# Shaping a minibinder against a DUF2171 protein

The surface covered by this binder lay on a DUF2171 domain-containing protein from an Actinomycetes bacterium. It comprised two strand segments with hydrophobic side chains, an acidic loop, a small helical patch and the N-terminus.

Target sequence: MLIEHGWVAVGRDGAELGKVAEVVGDSGSDIFNGLSISHGLLRSKRYVPAELVGTITEGRIELDLDADSFAALDDYDESPQA

Starting binder, 84 residues: SSEWRVILRRILRLGDEGIVRVTAYEREEENFTRVRIIAEFRGRTLELFAYLVSHEKIEEFKRRLESEEFAEEILREVREKLAQ

Co-folded model of the target and the binder:
């Protein structure tokens, strides 16, 4: 199974927290250590380490986070600009 | 769901500072396998790496875990964690 951009990421209570922006890893989406999750506008992304990634099914990823914990995660930005 | 099982144990030397006991665990899930890499050093437990690995790549990934290149990555990560 390959994780794709735009899959929905839901929190511990089932609420949508955002969508997959990038799979962070070695070999495309086959081996990964985390996910970049977009929320709100496309420029707002947070890094979710694989430890906090729960069940993955087609189009949907459960995160072991509530909304407050997700909001506290570090911003993720591939460009030099923050 | 599935239980964690040990897939690798290694003992590595961290320069003159002593030995690092490394354990890798896997847990198979429907669409991927989870891998956790932890180290024990001087009574401390350090979470080094976590991965999600496709069923297609898991055997290749396990071979990478045994490589000397990965052992070097482990030691670098241990040093980084100890400096925090």
């Amino acid at each position: 199974m390959l994780i794709e951009h735009g899959w929905v990421a839901v929190g511990r209570d089932g609420a949508e927290l955002g969508k997959v922006a990038e799979v962070v890893g070695d070999s495309g989406s086959d081996i990964f250590n985390g996910l970049s999750i977009s929320h709100g506008l496309l420029r707002s992304k947070r890094y979710v380490p694989a430890e906090l990634v729960g069940t993955i099914t087609e189009g949907r990823i459960e995160l072991d986070l509530d909304a407050d914990s997700f909001a506290a995660l570090d911003d993720y930005d591939e460009s030099p600009q923050a | 769901s599935s239980e964690w099982r040990v897939i690798l144990r290694r003992i590595l030397r961290l320069g003159d500072e002593g030995i690092v006991r490394v354990t890798a665990y896997e847990r198979e899930e429907e669409n991927f396998t989870r891998v956790r890499i932890i180290a024990e050093f001087r009574g401390r437990t350090l979470e080094l790496f976590a991965y999600l690995v496709s069923h297609e790549k898991i055997e290749e990934f396990k071979r990478r875990l045994e490589s000397e290149e990965f052992a070097e990555e482990i030691l670098r990560e241990v040093r980084e964690k100890l400096a925090q």

All structures and outcomes here were computed predictions, and none was measured experimentally. Target residues are always labelled as such, and all others belong to the binder.

At the start, the binder's fourth strand and the following loop made backbone hydrogen bonds with target F32 and D30. Its first helix covered target I31, and another loop reached target M1 and I56.

## 1. L52W/S54H

Strand residue L52 touched target F32, A50 and V53, while loop residue S54 paired with the backbone of target D30. Predicted affinity was lower than for the starting design. W52 additionally reached target G54 and I56, and H54 reached target L2, but N31 and R34 lost hydrogen bonds. The added bulk may have displaced these neighbors.

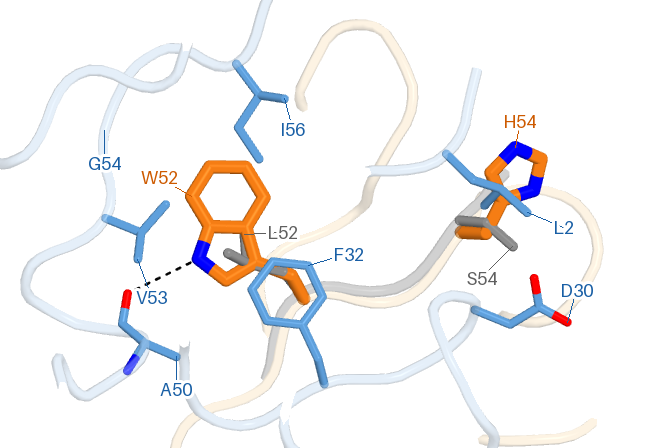
L52W/S54H, with old side chains gray, new ones orange, and target L2, D30, F32, A50, V53, G54 and I56 blue. Each close-up shows one of several predicted models, with close polar atoms joined by dashes; the text counts only contacts that most of the models share.

## 2. N31G/F32N

In the loop, N31 touched target M1 and hydrogen-bonded to the backbone of target I56, a residue that binder F32 also contacted. The swaps were predicted to be very harmful. The binder could not be placed reliably, perhaps because the loop became more flexible and lost its hydrophobic ring.

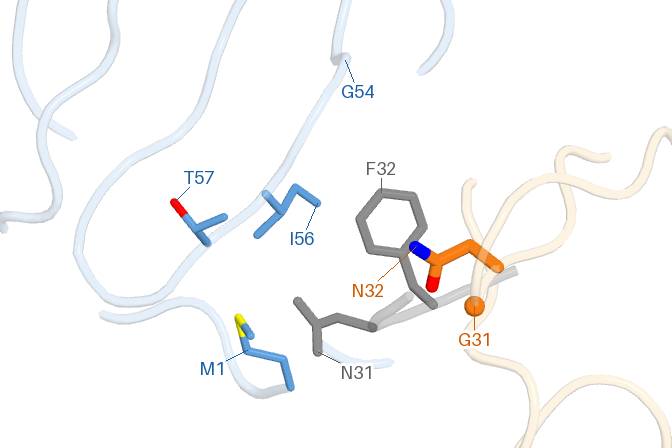
N31G/F32N with target M1, G54, I56 and T57.

## 3. L52V

This swap shortened the leucine lying against target F32, A50 and V53. The mutant was expected to be a much weaker binder. Valine kept the backbone pairing but touched only target F32, suggesting that leucine's reach mattered.

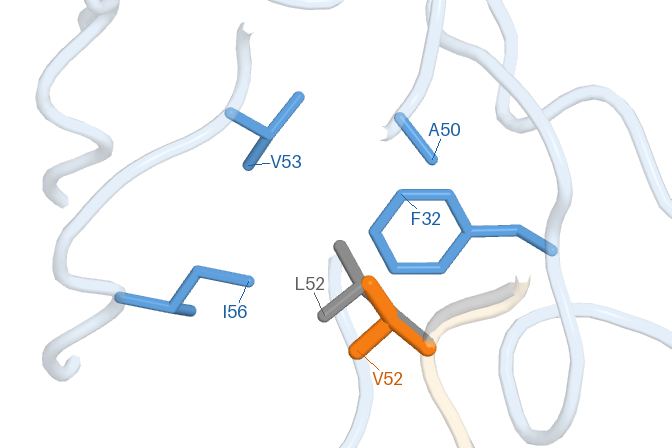
L52V with target F32, A50, V53 and I56.

## 4. N31A

Alanine replaced the asparagine that contacted target M1 and bonded to target I56. The swap was predicted to be harmless, without a gain, so the starting design remained the running best. A31 still touched target M1, and the lost hydrogen bond appeared dispensable.

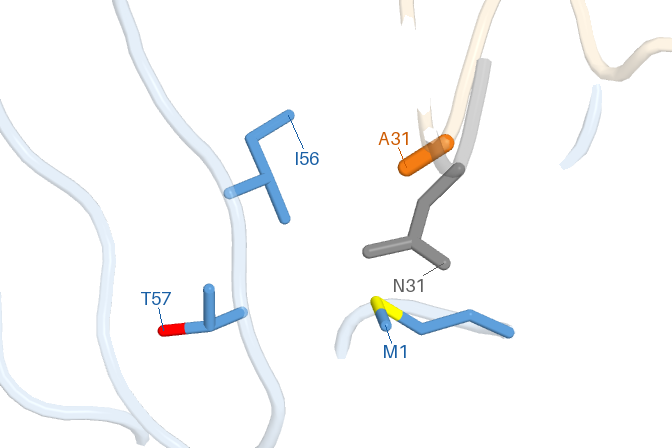
N31A with target M1, I56 and T57.

## 5. E29Q/N31D/A50T

Loop residue E29 grazed target G54, N31 met target M1 and I56, and strand residue A50 touched target E51. Together the swaps were predicted to destabilize the complex. T50 added target A50 and Y51 gained target I31, but Q29 had no lasting contact, D31 only brushed the surface, and L52 lost target A50. The losses may have outweighed the gains.

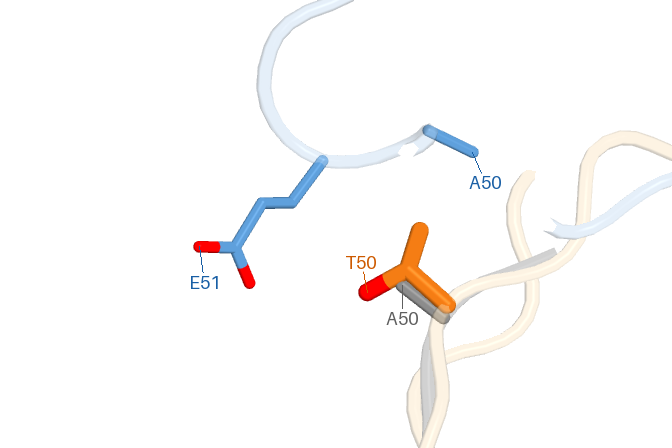
A50T with target A50 and E51.

## 6. L52R/S54K/K57Y

L52 and S54 supplied the backbone pairing, and helix residue K57 leaned on target D30 and I31. Predicted affinity was far lower, and no dependable binding arrangement emerged. Placing charged arginine on a hydrophobic patch was a plausible cause, though it was never tested alone.

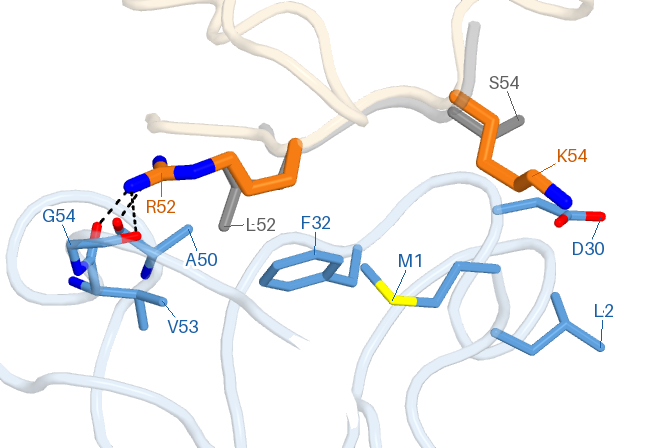
L52R/S54K with target M1, L2, D30, F32, A50, V53 and G54.

## 7. V53A

V53, on the fourth strand, rested against target I31. Trimming it was predicted to be very harmful. The binder's placement became uncertain, suggesting that this version of the interface depended on valine's hydrophobic contact.

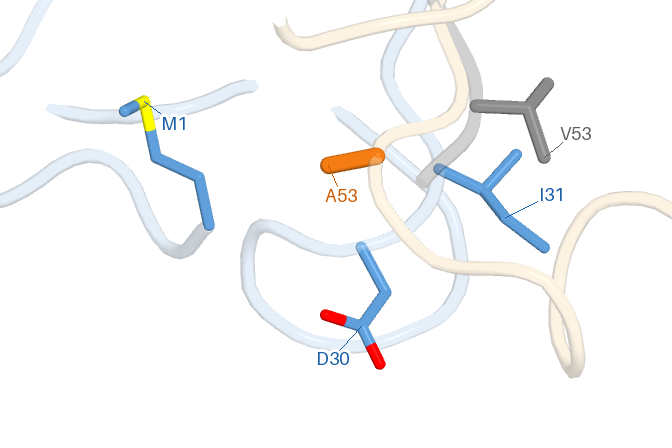
V53A laid onto the earlier design's pose, with target M1, D30 and I31.

## 8. A50E

The small A50 touched target E51. Glutamate was predicted to be helpful, and this mutant became the running best. E50 contacted both target A50 and E51, while Y51 gained target N33. Better packing may have outweighed the repulsion between the two glutamates, although threonine had reached the same pair in mutant 5 without a net benefit.

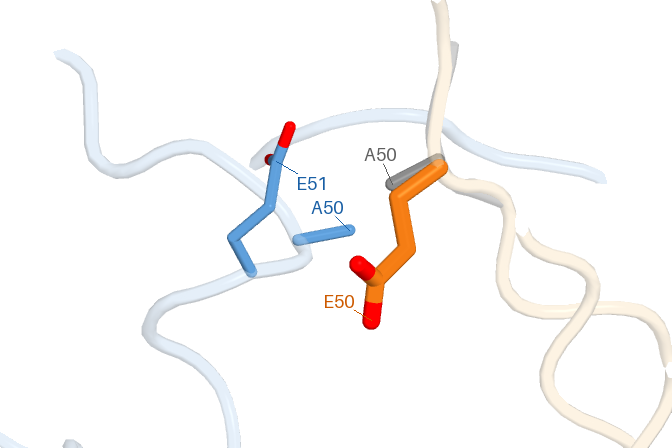
A50E with target A50 and E51.

## 9. E29L

E29 made only glancing contact with target G54. With leucine there, predicted affinity was far lower than for the new running best. L29 touched the same residue just as lightly, so the contacts did not explain the drop.

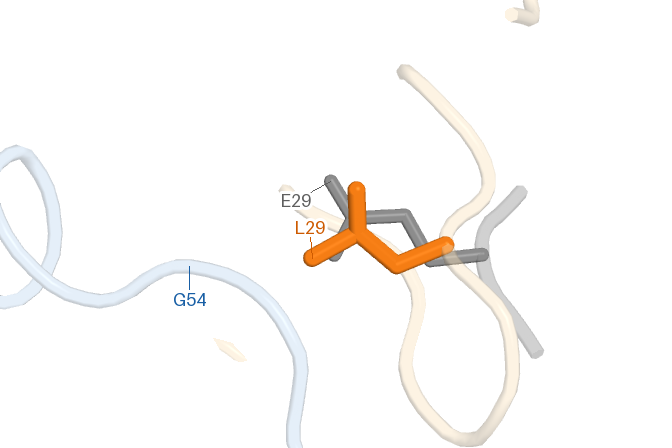
E29L with target G54.

## 10. E30H/L52M/E56R

Loop residues E30 and E56 brushed target T57 and M1, respectively, while L52 paired with target F32. The swaps were predicted to destabilize the complex greatly. The binder sat differently: M52 paired with target I56, H30 met target I31, and R56 formed a salt bridge with target D64. These contacts apparently could not replace the original pairing.

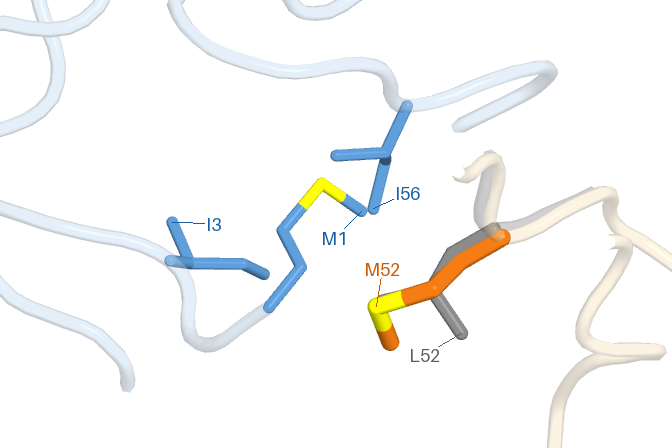
L52M with target M1, I3 and I56, the old binder laid onto the new pose.

## 11. E47K/V53A

On the fourth strand, E47 had no persistent target contact, and V53 touched target I31. The mutant was expected to be a stronger binder and became the running best. K47 also lacked a steady partner, and A53 only skimmed target D30 and I31, leaving the gain unexplained by contacts. Given mutant 7, the effect of V53A seemed to depend on context, possibly on E50 or on K47's long-range attraction to the acidic target.

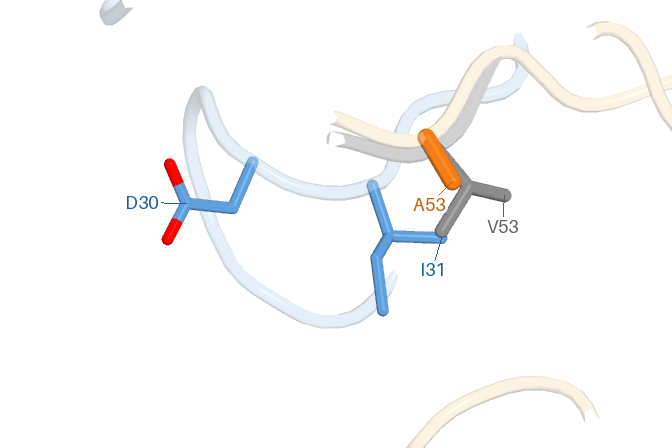
V53A with target D30 and I31.

## 12. N31M/A53K

N31 still met target M1 and I56, while A53 lay lightly against target D30 and I31. Predicted affinity was much lower. M31 touched target L2, I56 and T57, and K53 contacted target I31 and bonded to the backbone of target D30. However, S54 lost its backbone pairing, K57 lost target I31, and binder F32 lost target F32. The longer side chains may have crowded out established contacts.

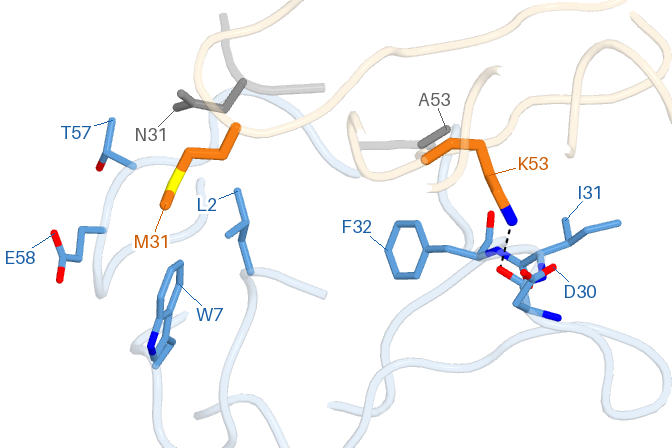
N31M/A53K with target L2, W7, D30, I31, F32, T57 and E58.

## 13. F32M/Y51H/E56Y

By now binder F32 nestled among target M1, I3, F32 and I56. Y51 touched target N33, and E56 grazed target M1. The swaps were predicted to be very harmful, and no trustworthy placement was found. Replacing two large aromatic side chains may have cost too much packing.

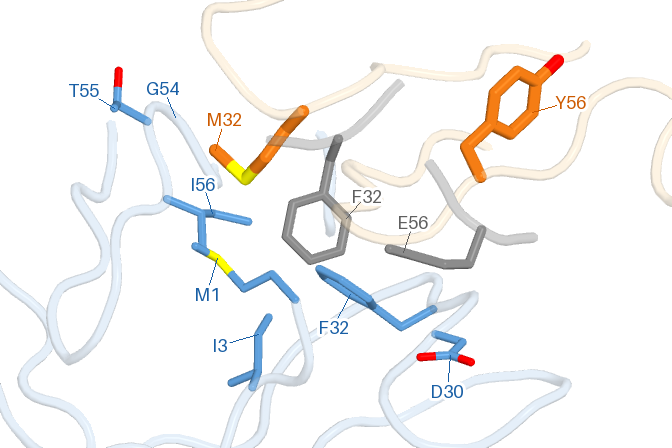
F32M/E56Y laid onto the earlier design's pose, with target M1, I3, D30, F32, G54, T55 and I56.

## 14. E30S/L52F/S54A

E30 skimmed target T57, while L52 and S54 paired with target F32 and D30. This mutant was expected to be a weaker binder. The pairing survived and F52 added target I56, but S30 had no stable contact and R64 no longer lay against target D26. As in mutant 1, a ring at position 52 reached farther without a net gain, though the accompanying swaps obscured its role.

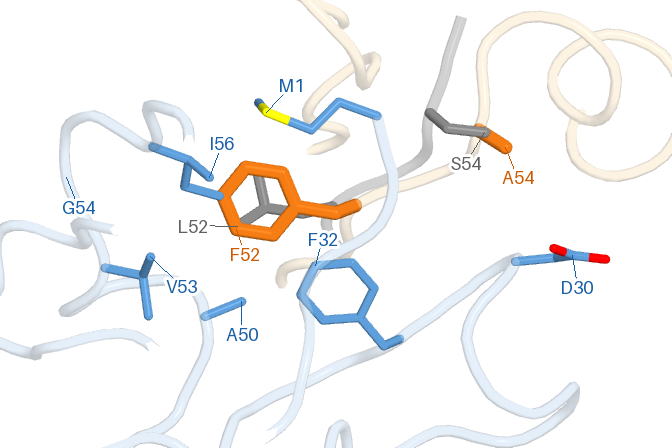
L52F/S54A with target M1, D30, F32, A50, V53, G54 and I56.

## 15. N31A/F32Y/E80R

N31 bonded to target I56, binder F32 sat among target M1, I3, F32 and I56, and E80 on the second helix had no regular target partner. The swaps were predicted to stabilize the complex, and all were carried into the running best.

A31 touched target I56. Y32 contacted target L2, I3, F32 and I56 and hydrogen-bonded to the backbones of target I3 and S29. S54 gained a hydrogen bond to target D30, although E56 came close to that like charge. Tyrosine's combination of ring and hydroxyl was the likeliest explanation, since N31A had earlier been neutral and R80 made no steady contact, but no mutant isolated it.

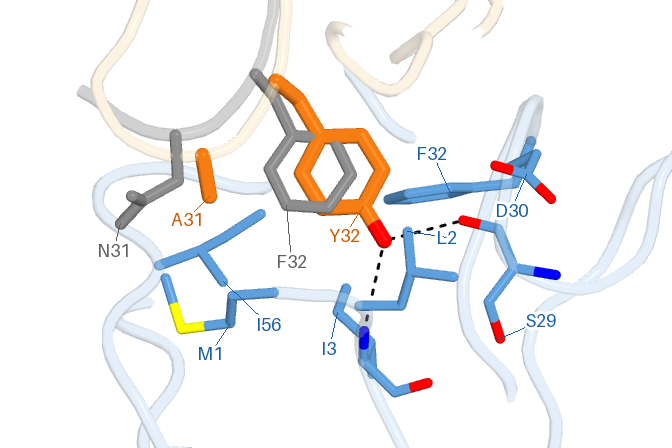
N31A/F32Y with target M1, L2, I3, S29, D30, F32 and I56.

## 16. A31N/E50A

A31 touched target I56, and E50 touched target A50 and E51. Restoring both starting residues was predicted to be very harmful, and left the binding geometry unresolved. This fitted the value of E50 seen in mutant 8, though asparagine might also have fitted poorly beside Y32.

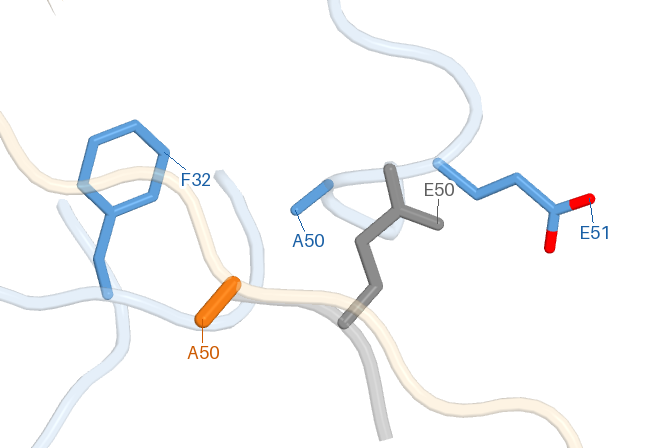
E50A laid onto the earlier design's pose, with target F32, A50 and E51.

## 17. E50R/R64K

E50 lay against target A50 and E51, and helix residue R64 formed a salt bridge with target D26. Predicted affinity was far lower, with no reliable placement. Although arginine could in principle attract target E51, it may have fitted poorly, or the shorter lysine may have weakened the salt bridge.

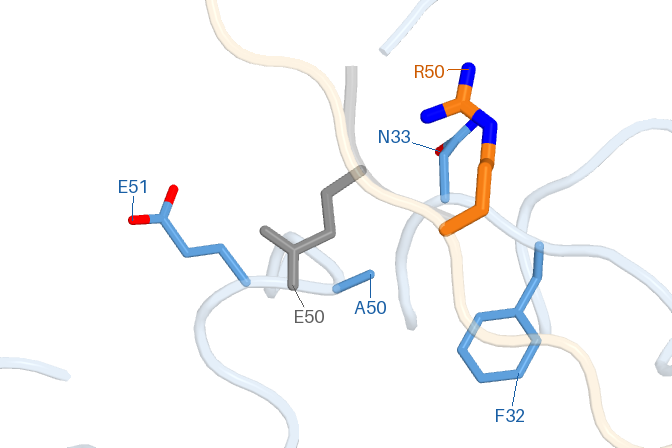
E50R laid onto the earlier design's pose, with target F32, N33, A50 and E51.

## What this target wants from a binder

The overall best was mutant 15, carrying N31A/F32Y/E47K/A50E/V53A/E80R. It was expected to be a much stronger binder than the starting design, and its interface was predicted with confidence.

Final sequence: SSEWRVILRRILRLGDEGIVRVTAYEREEEAYTRVRIIAEFRGRTLKLFEYLASHEKIEEFKRRLESEEFAEEILREVRRKLAQ

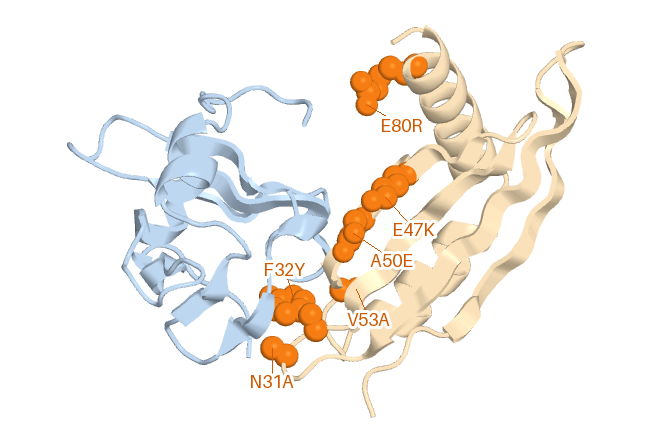
The whole final complex, with the target pale blue, the binder pale orange and side chains that differ from the start as orange spheres.

The predictions favored backbone pairing from binder positions 52 and 54 to target F32 and D30, with leucine at 52 for hydrophobic reach and serine at 54 for an extra hydrogen bond. They favored an aromatic residue at 32, with tyrosine beside a small A31 in the best design, and glutamate at 50 despite the neighboring negative charge. Around this core, R34 bonded to the backbones of target A50 and V53, Y51 touched target N33, K57 and F61 covered target I31, and R64 paired with target D26.

The predictions disfavored valine at 52 and leucine at 29. They also went against combinations that removed the ring at 32, put aromatic or charged residues at 52, lengthened both 31 and 53, or replaced E50. Alanine at 53 was favored only alongside K47 and E50, so it should not be assumed to transfer to another design.